Replacing side chains in a minibinder against a bacterial pirin family protein

The target is a bacterial pirin family protein: MLKLRKSEERGYFDHGWLKARHSFSFAGYFDRHHMAFRNLRVINEDIVDGGSGFDTHPHRDMEILTYIVSGALQHKDSMGNGAVIHPGEVQYMSAGTGVLHSEFNPGKDPCHLLQIWIMPRSSGEPPAYDQRRFNVGPMTRIAAPDDDPARGEAIGIRADTSLYAGKVPTGTSQQIPLKHGYGWLQLVKGRIEVTGDSGTVSMSAGDGLAISEEKAVTLRVSGDEAAEALFFDLP

The starting binder is: RRRRRRSEDDDDEFDRLLQEYKAVKRKFAAESARSNNSSSHHHHHKSNSAFWALMWQASDLLDRLDLLLQEEE

Structure prediction before any mutation:
């Protein structure tokens, strides 16, 4: 089953320095039919003005991943970590029992990012942080369960979820296996067609796709530009 | 005329939480409008702190609403 989540149906808020799109209910956006999907709780696509950001604030319980599409975002937290995240780098924070952090665009140009919350497999763990650089190909595993012996260089997270980033050339396709038959595909750039056993769905930038009871899907780039997407392999 | 729903106390709690969420949402929208009206190119720490606190309150209420929706399933 392939269920399209249209970009324009996301929650949209313009807070001046922050323009945000919410795939699921978050902050001032409530839709009882879009609270979460499997253990995926948040996909926020944000544009943050230069010299702006989120002041120090708390998090608990969530596995938090930040993916930078363009620009840069500076992070500081109560664990003593501080870094600037650029395209090709992925930041991970397991909030656990509690962490304070701030996020700031240190540049002049807008920062385009996706922030992701995944529900952890258990509560009560101490907070953790990781940041890694990836050479993002058509399907690069950027996060995986921390107990997966095959995770390689992917960031280990405290959830039974794998996250892939993909930059897929125009005129090509990519097969995406689903370990449990459930996934979410978030299209950032380009136009694609996604085919599973239940049929084919066309997607434009900002669209999401909830995938249920499919062993695999095939992503085909149908536009004139390369596609950029995030793919979640969910429990 | 037979009631199939769980409890009127659960429905009342959902409505109460929803009203509380709507109140926080109105405060959040007002704080956002105040930020948009600023001609400053730099956010003041105090303004950003209030915005964030309301965003957190709204998100907590959403999680509580979600729990009640799941129990009705």
């Amino acid at each position: 089953m392939l269920k399209l989540r249209k970009s324009e149906e996301r929650g949209y808020f313009d807070h001046g320095w922050l323009k945000a799109r919410h795939s699921f209910s978050f902050a001032g956006y409530f839709d009882r039919h879009h609270m979460a999907f499997r253990n995926l709780r948040v996909i926020n696509e944000d544009i943050v003005d230069g010299g702006s950001g989120f002041d120090t604030h708390p998090h608990r319980d969530m596995e938090i991943l930040t993916y930078i599409v363009s620009g840069a975002l500076q992070h500081k937290d109560s664990m003593g970590n501080g870094a600037v995240i650029h395209p090709g780098e992925v930041q991970y924070m397991s909030a656990g029992t509690g962490v304070l952090h701030s996020e700031f665009n240190p540049g002049k140009d807008p920062c385009h990012l996706l922030q992701i919350w995944i529900m952890p497999r258990s509560s009560g763990e101490p907070p953790a942080y990781d940041q890694r650089r990836f050479n993002v190909g058509p399907m690069t595993r950027i996060a995986a369960p921390d107990d997966d012996p095959a995770r390689g260089e992917a960031i280990g997270i405290r959830a039974d979820t794998s996250l892939y980033a993909g930059k897929v050339p125009t005129g090509t396709s990519q097969q995406i296996p689903l370990k449990h038959g459930y996934g979410w595909l978030q299209l950032v750039k380009g136009r694609i067609e996604v085919t599973g056993d239940s049929g084919t769905v066309s997607m434009s930038a900002g669209d999401g796709l909830a995938i249920s009871e499919e062993k695999a899907v095939t992503l085909r780039v149908s536009g004139d530009e390369a596609a950029e997407a995030l793919f979640f392999d969910l429990p | 005329r037979r009631r199939r729903r769980r409890s009127e106390d659960d429905d009342d709690e959902f409505d109460r939480l929803l009203q509380e969420y709507k109140a926080v949402k109105r405060k959040f929208a007002a704080e956002s409008a105040r930020s948009n009206n600023s001609s400053s190119h730099h956010h003041h720490h105090k303004s950003n702190s209030a915005f964030w606190a309301l965003m957190w309150q709204a998100s907590d209420l959403l999680d509580r609403l979600d729990l009640l929706l799941q129990e009705e399933e």

All structures and binding changes here are predicted by a computational model, not measured.

1. Do the binder replacements F28S and A58Q leave binding intact? Yes, predicted binding is essentially untouched. In helix 1, Ser28 gives up the packing of Phe28 against target His15, Ala27 and Gly28, while in helix 2, Gln58 still meets target Ala27. The ring seems dispensable, though a new hydrogen bond from binder Lys25 to the target's Gly28 backbone may compensate. The starting design remains the reference.

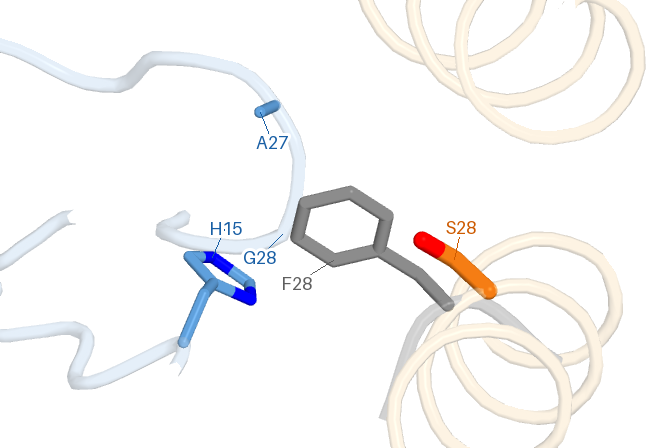
F28S is shown with the old side chain gray, the new one orange, and target His15, Ala27 and Gly28 blue. Each close-up shows one of several predicted models, with close polar atoms joined by dashes; a bond that most other predictions lack is treated as absent in the text.

2. Do A58M and L65I weaken or strengthen binding to the target? They strengthen it in the model. Both helix 2 positions keep their partners, Met58 against target Ala27 and Ile65 against target Phe30, which binder Phe14 now also touches. Longer or differently branched nonpolar side chains may fit this surface more snugly, but neither replacement is tested alone. This variant becomes the reference.

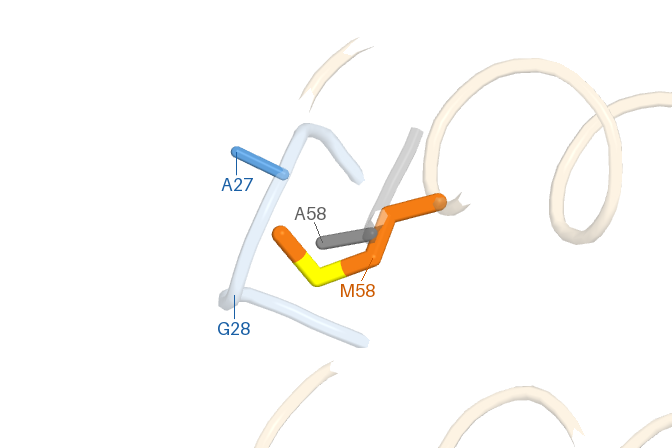
A58M is shown beside target Ala27 and Gly28.

3. After S40D and I65G, does the binder bind more or less avidly? Far less avidly, the model predicts, and it cannot place the binder reliably. In the reference, loop residue Ser40 has no lasting contact, whereas Ile65 rests on target Phe30. Glycine removes that side chain and tends to destabilize helices, making it the likelier cause. The reference stands.

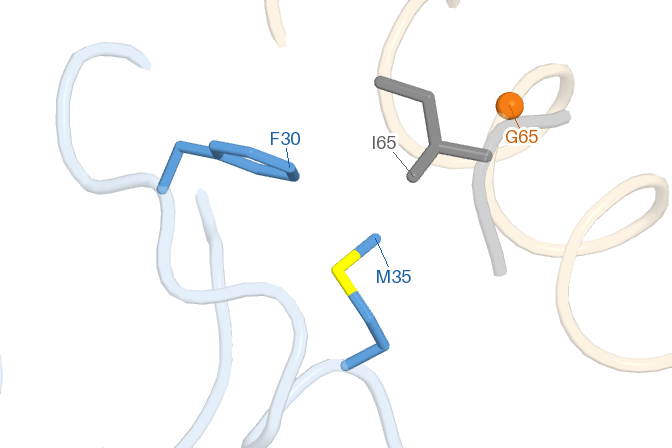
I65G is shown with target Phe30 and Met35.

4. Is the N36Q and S40H variant an upgrade or a downgrade? Neither; it is a predicted sideways move. In helix 1, Asn36 only grazes target His15, Gly16 and Trp17, and the longer Gln36 settles against His15. Binder position 40 still finds no steady partner. The added packing apparently counts for little, and neither replacement is kept.

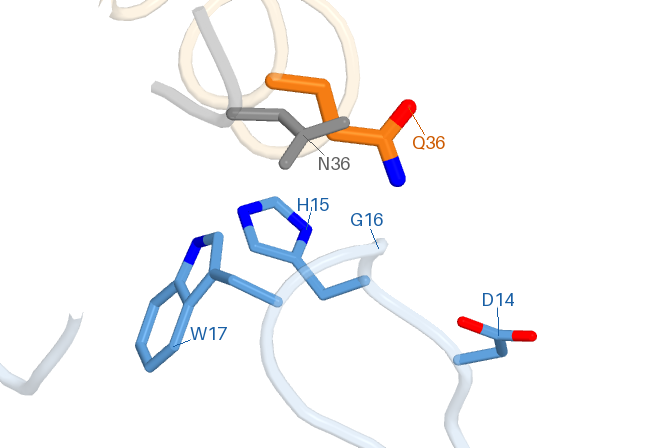
N36Q is shown near target His15, Gly16 and Trp17.

5. Do N36H and S39D leave binding intact? Yes, computed binding hardly moves. Binder His36 lies against target His15, much as glutamine does, and loop position 39 makes no steady contact as either serine or aspartate. Binder Phe14 loses touch with target Phe30. Firmer contact with His15 again brings no evident gain, so the reference stays.

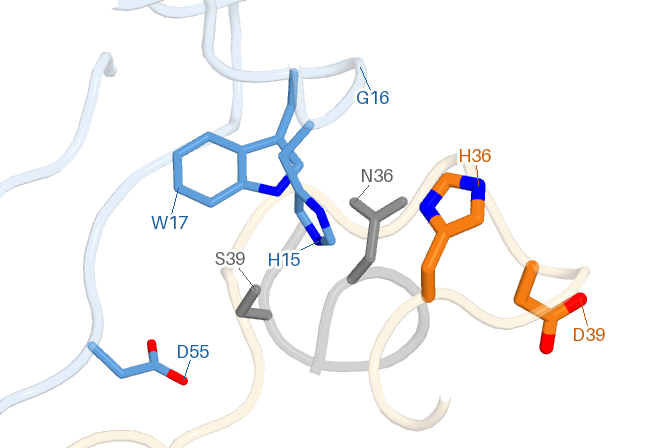
N36H and S39D are shown with target His15, Gly16, Trp17 and Asp55.

6. Do N48M and F51W weaken or strengthen binding? They are predicted to strengthen it. In the binder's loop, Met48 packs against target Asp55, which Asn48 only brushes. In helix 2, Trp51 reaches target Phe13, replacing Phe51's faint contact with target His15. Binder Trp52 also gains a hydrogen bond to Asp55. The larger side chains plausibly bury more surface, and both enter the reference.

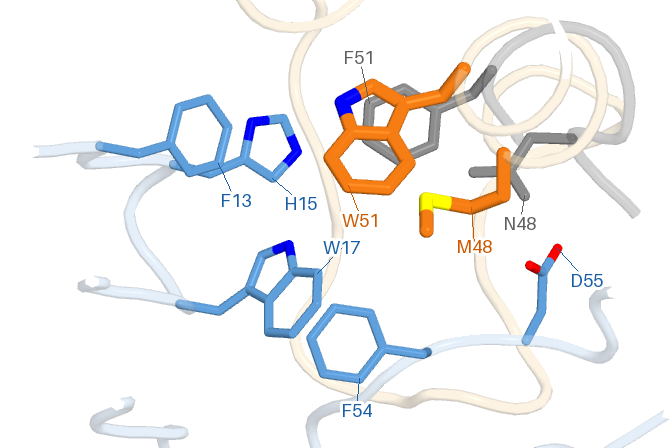
N48M and F51W are shown among target Phe13, His15, Trp17, Phe54 and Asp55.

7. After Y21H and M48T, does the binder bind more or less avidly? Apparently neither; modelled binding looks unchanged. In helix 1, His21 keeps Tyr21's hydrogen bond to the target's Ala27 backbone, but loses those to Gly28 and Tyr29 and the packing on Phe30. Thr48 lets go of target Asp55. The binder shifts, bringing its Phe28, Ser32 and Asn36 onto target His15, which may offset the losses. The reference is retained.

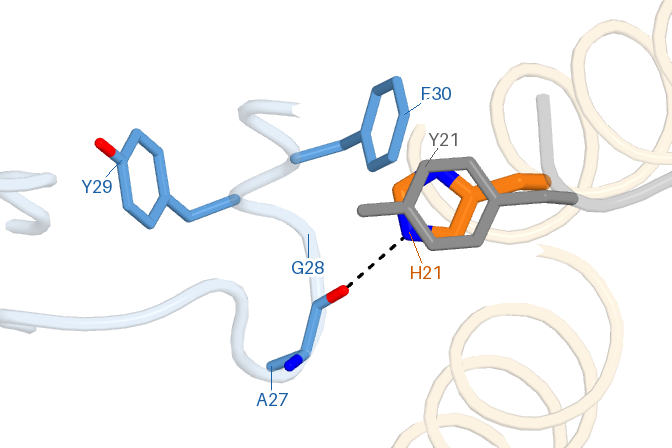
Y21H is shown against target Ala27, Gly28, Tyr29 and Phe30.

8. Is the H43V and L69I variant an upgrade or a downgrade? Neither, by prediction. Loop position 43 has no stable contact before or after. Late in helix 2, Ile69 keeps leucine's contact with target Arg32 and adds target Met35. The two similarly sized nonpolar side chains seem interchangeable here, and the reference does not change.

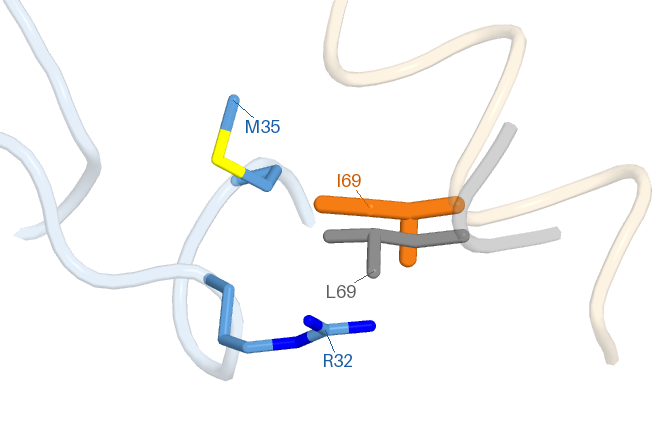
L69I is shown beside target Arg32 and Met35.

9. Do R6F and I65Q leave binding intact? No, they severely impair predicted binding, leaving no trustworthy bound arrangement. Arg6, in the binder's opening loop, has no steady partner in the reference, while Gln65 puts a polar amide where isoleucine meets target Phe30. Together with the glycine variant, this suggests that position 65 needs a nonpolar side chain, although both variants carry a second replacement. The pair is dropped.

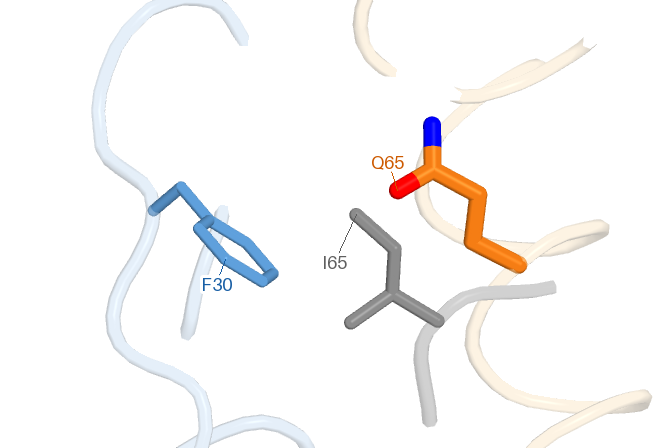
I65Q is shown with target Phe30.

10. Do S38Y and W52S weaken or strengthen binding? Neither; it holds steady in the model. Loop position 38 stays unengaged. In helix 2, Ser52 merely skims target Asp55, whereas Trp52 hydrogen-bonds to it and lies against target Phe54 and His57. Binder Trp51 picks up target Trp17 and Phe54, perhaps covering for the missing ring. The reference keeps Ser38 and Trp52.

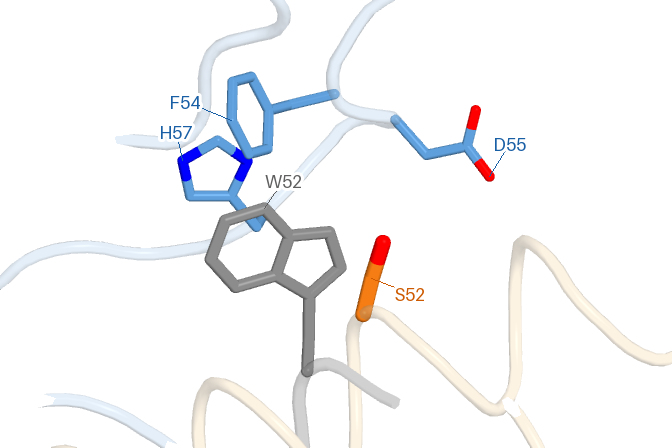
W52S is shown near target Phe54, Asp55 and His57.

11. After R6Q and F14H, does the binder bind more or less avidly? Less avidly, the prediction suggests. Position 6 has no steady contact either way, and in helix 1, His14 loses only Phe14's glancing touch on target Arg32. Such small contact changes do not explain the decline. Neither replacement is carried forward.

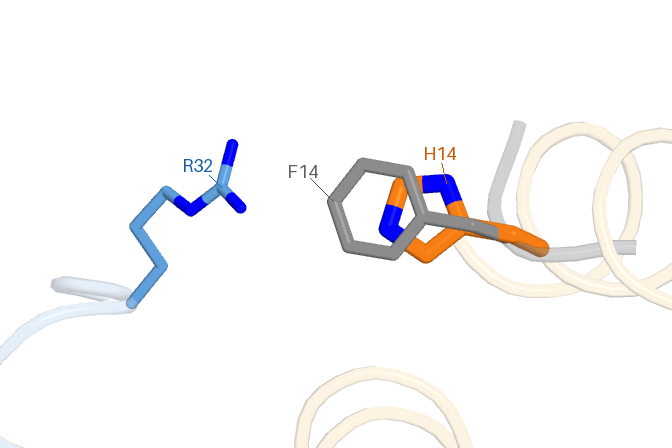
F14H is shown with target Arg32.

12. Is the Y21L and M55N variant an upgrade or a downgrade? A large predicted downgrade. Leu21 still touches target Phe30, but its side chain cannot make tyrosine's hydrogen bonds to the backbone of target Ala27, Gly28 and Tyr29. In helix 2, Asn55 scarcely reaches Ala27, where Met55 covers both it and target Phe26. Lost hydrogen bonding, lost nonpolar packing or both could be responsible. The reference stands.

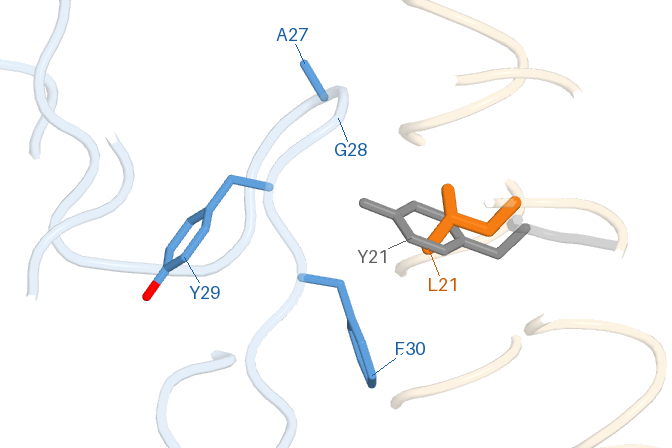
Y21L is shown beside target Ala27, Gly28, Tyr29 and Phe30.

13. Do Y21W and S35I leave binding intact? Yes, and they improve it in the model. Of tyrosine's backbone hydrogen bonds, Trp21 keeps the one to target Ala27, and it packs across target Tyr29 as well as Gly28 and Phe30. Further along helix 1, Ile35 lightly touches target Trp17, where serine has no steady contact. The broad indole, which can still donate a hydrogen bond, seems the likelier contributor, though it is not isolated. Both replacements join the reference.

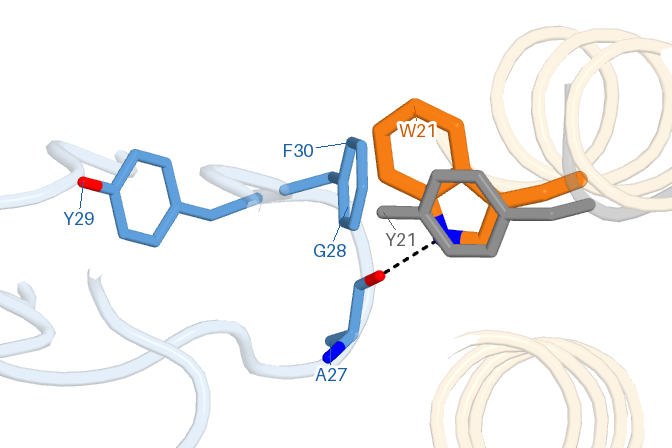
Y21W is shown against target Ala27, Gly28, Tyr29 and Phe30.

14. Do N36Q and Q70R weaken or strengthen binding? Neither; computed binding is steady. Gln36 adds target Gly16 to the existing contact with His15. In helix 2, Arg70 just reaches target Met119, where Gln70 has no regular partner. These additions appear too marginal to matter, and they are not kept.

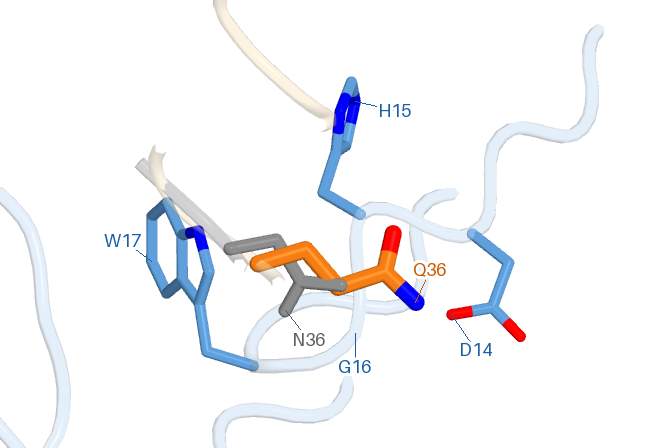
N36Q is shown with target Asp14, His15, Gly16 and Trp17.

15. After D66L and Q70R, does the binder bind more or less avidly? Neither, as far as the model can tell. In helix 2, Leu66 keeps aspartate's contact with target Met35 and adds target Ala36, while Arg70 hydrogen-bonds to the backbone of target Arg38. Leucine should suit those nonpolar neighbours, but binder Trp51 loses target Phe54, possibly cancelling any gain. The reference is unchanged.

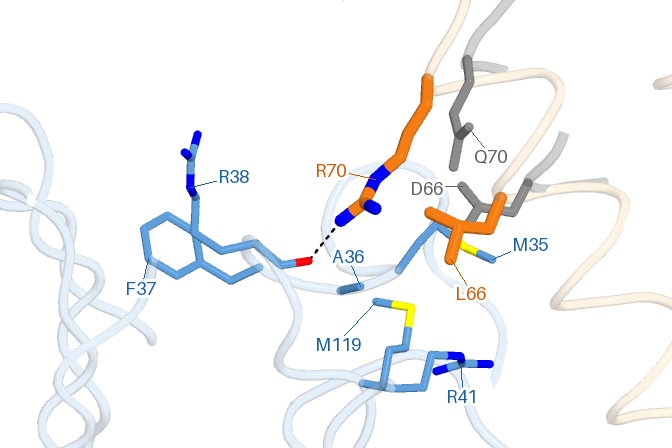
D66L and Q70R are shown among target Met35, Ala36, Arg38 and Met119.

16. Is the S32D and N36Q variant an upgrade or a downgrade? Neither; the model sees a sideways move. In helix 1, Asp32 turns serine's slight contact with target His15 into packing and a hydrogen bond, and Gln36 touches His15 as asparagine does. Binder Trp51 again leaves target Phe54. Extra contact with His15 seems to offer little net benefit, and the reference stays.

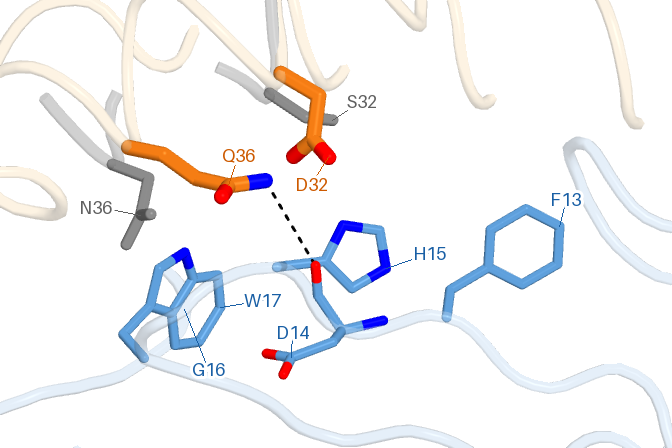
N36Q and S32D are shown near target Asp14, His15 and Gly16.

17. Do W52N and L69D leave binding intact? No, they greatly impair predicted binding. Asn52 hydrogen-bonds to the backbone of target Asp55 but loses tryptophan's packing on target Phe54 and His57. Asp69 loses leucine's contact with target Met35 and hardly meets target Arg32, despite their opposite charges. Binder Met55 also comes away from target Phe26 and Ala27. Since serine is tolerated at position 52 in an earlier reference, suspicion leans toward L69D or the combination. The variant is set aside.

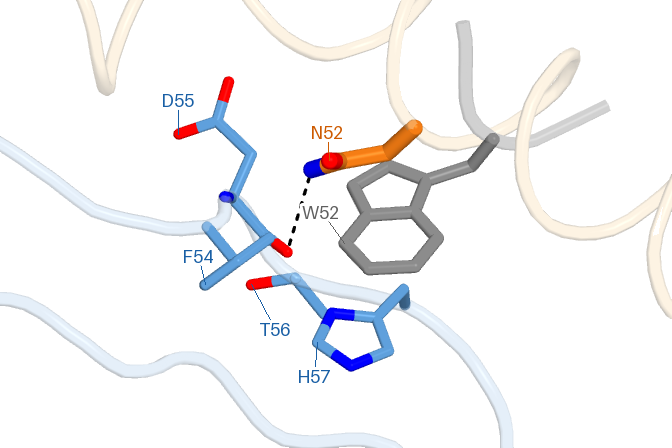
W52N is shown beside target Phe54, Asp55, Thr56 and His57.

The best design is variant 13, which carries Y21W, S35I, N48M, F51W, A58M and L65I and is predicted to bind far better than the start: RRRRRRSEDDDDEFDRLLQEWKAVKRKFAAESARINNSSSHHHHHKSMSAWWALMWQMSDLLDRIDLLLQEEE

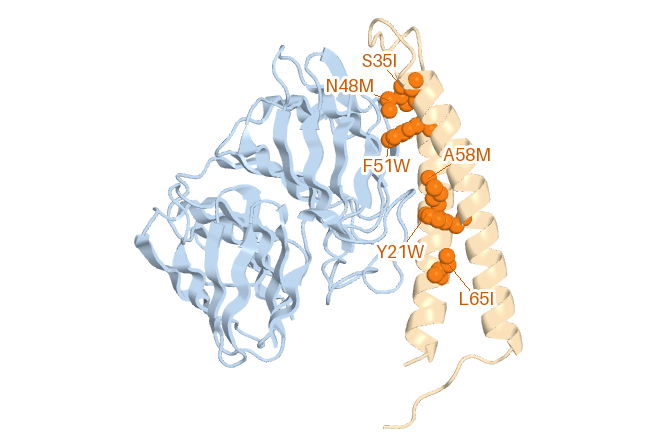
The final complex is shown with the target pale blue, the binder pale orange and the side chains that differ from the start as orange spheres.

The predictions favor a binder that covers the target's loop from Phe26 to Phe30 with nonpolar side chains. Binder Phe14, Leu18, Leu62 and Ile65 gather around target Phe30, binder Met55 and Met58 lie over target Ala27, and binder Leu69 extends the patch to target Arg32 and Met35. At binder position 21, they favor an aromatic ring that can hydrogen-bond to the Ala27 backbone, with tryptophan in the best variant. At a second patch around target Phe54 and Asp55, they favor the bulky binder pair Met48 and Trp51, while neighbouring Trp52 appears more negotiable.

The changes to avoid, each seen only alongside another replacement, are glycine or glutamine at binder position 65, histidine at 14, leucine at 21 with asparagine at 55, and aspartate at 69 with asparagine at 52. Adding contacts to target His15, or altering binder loop residues that make no contact, shows no clear predicted benefit.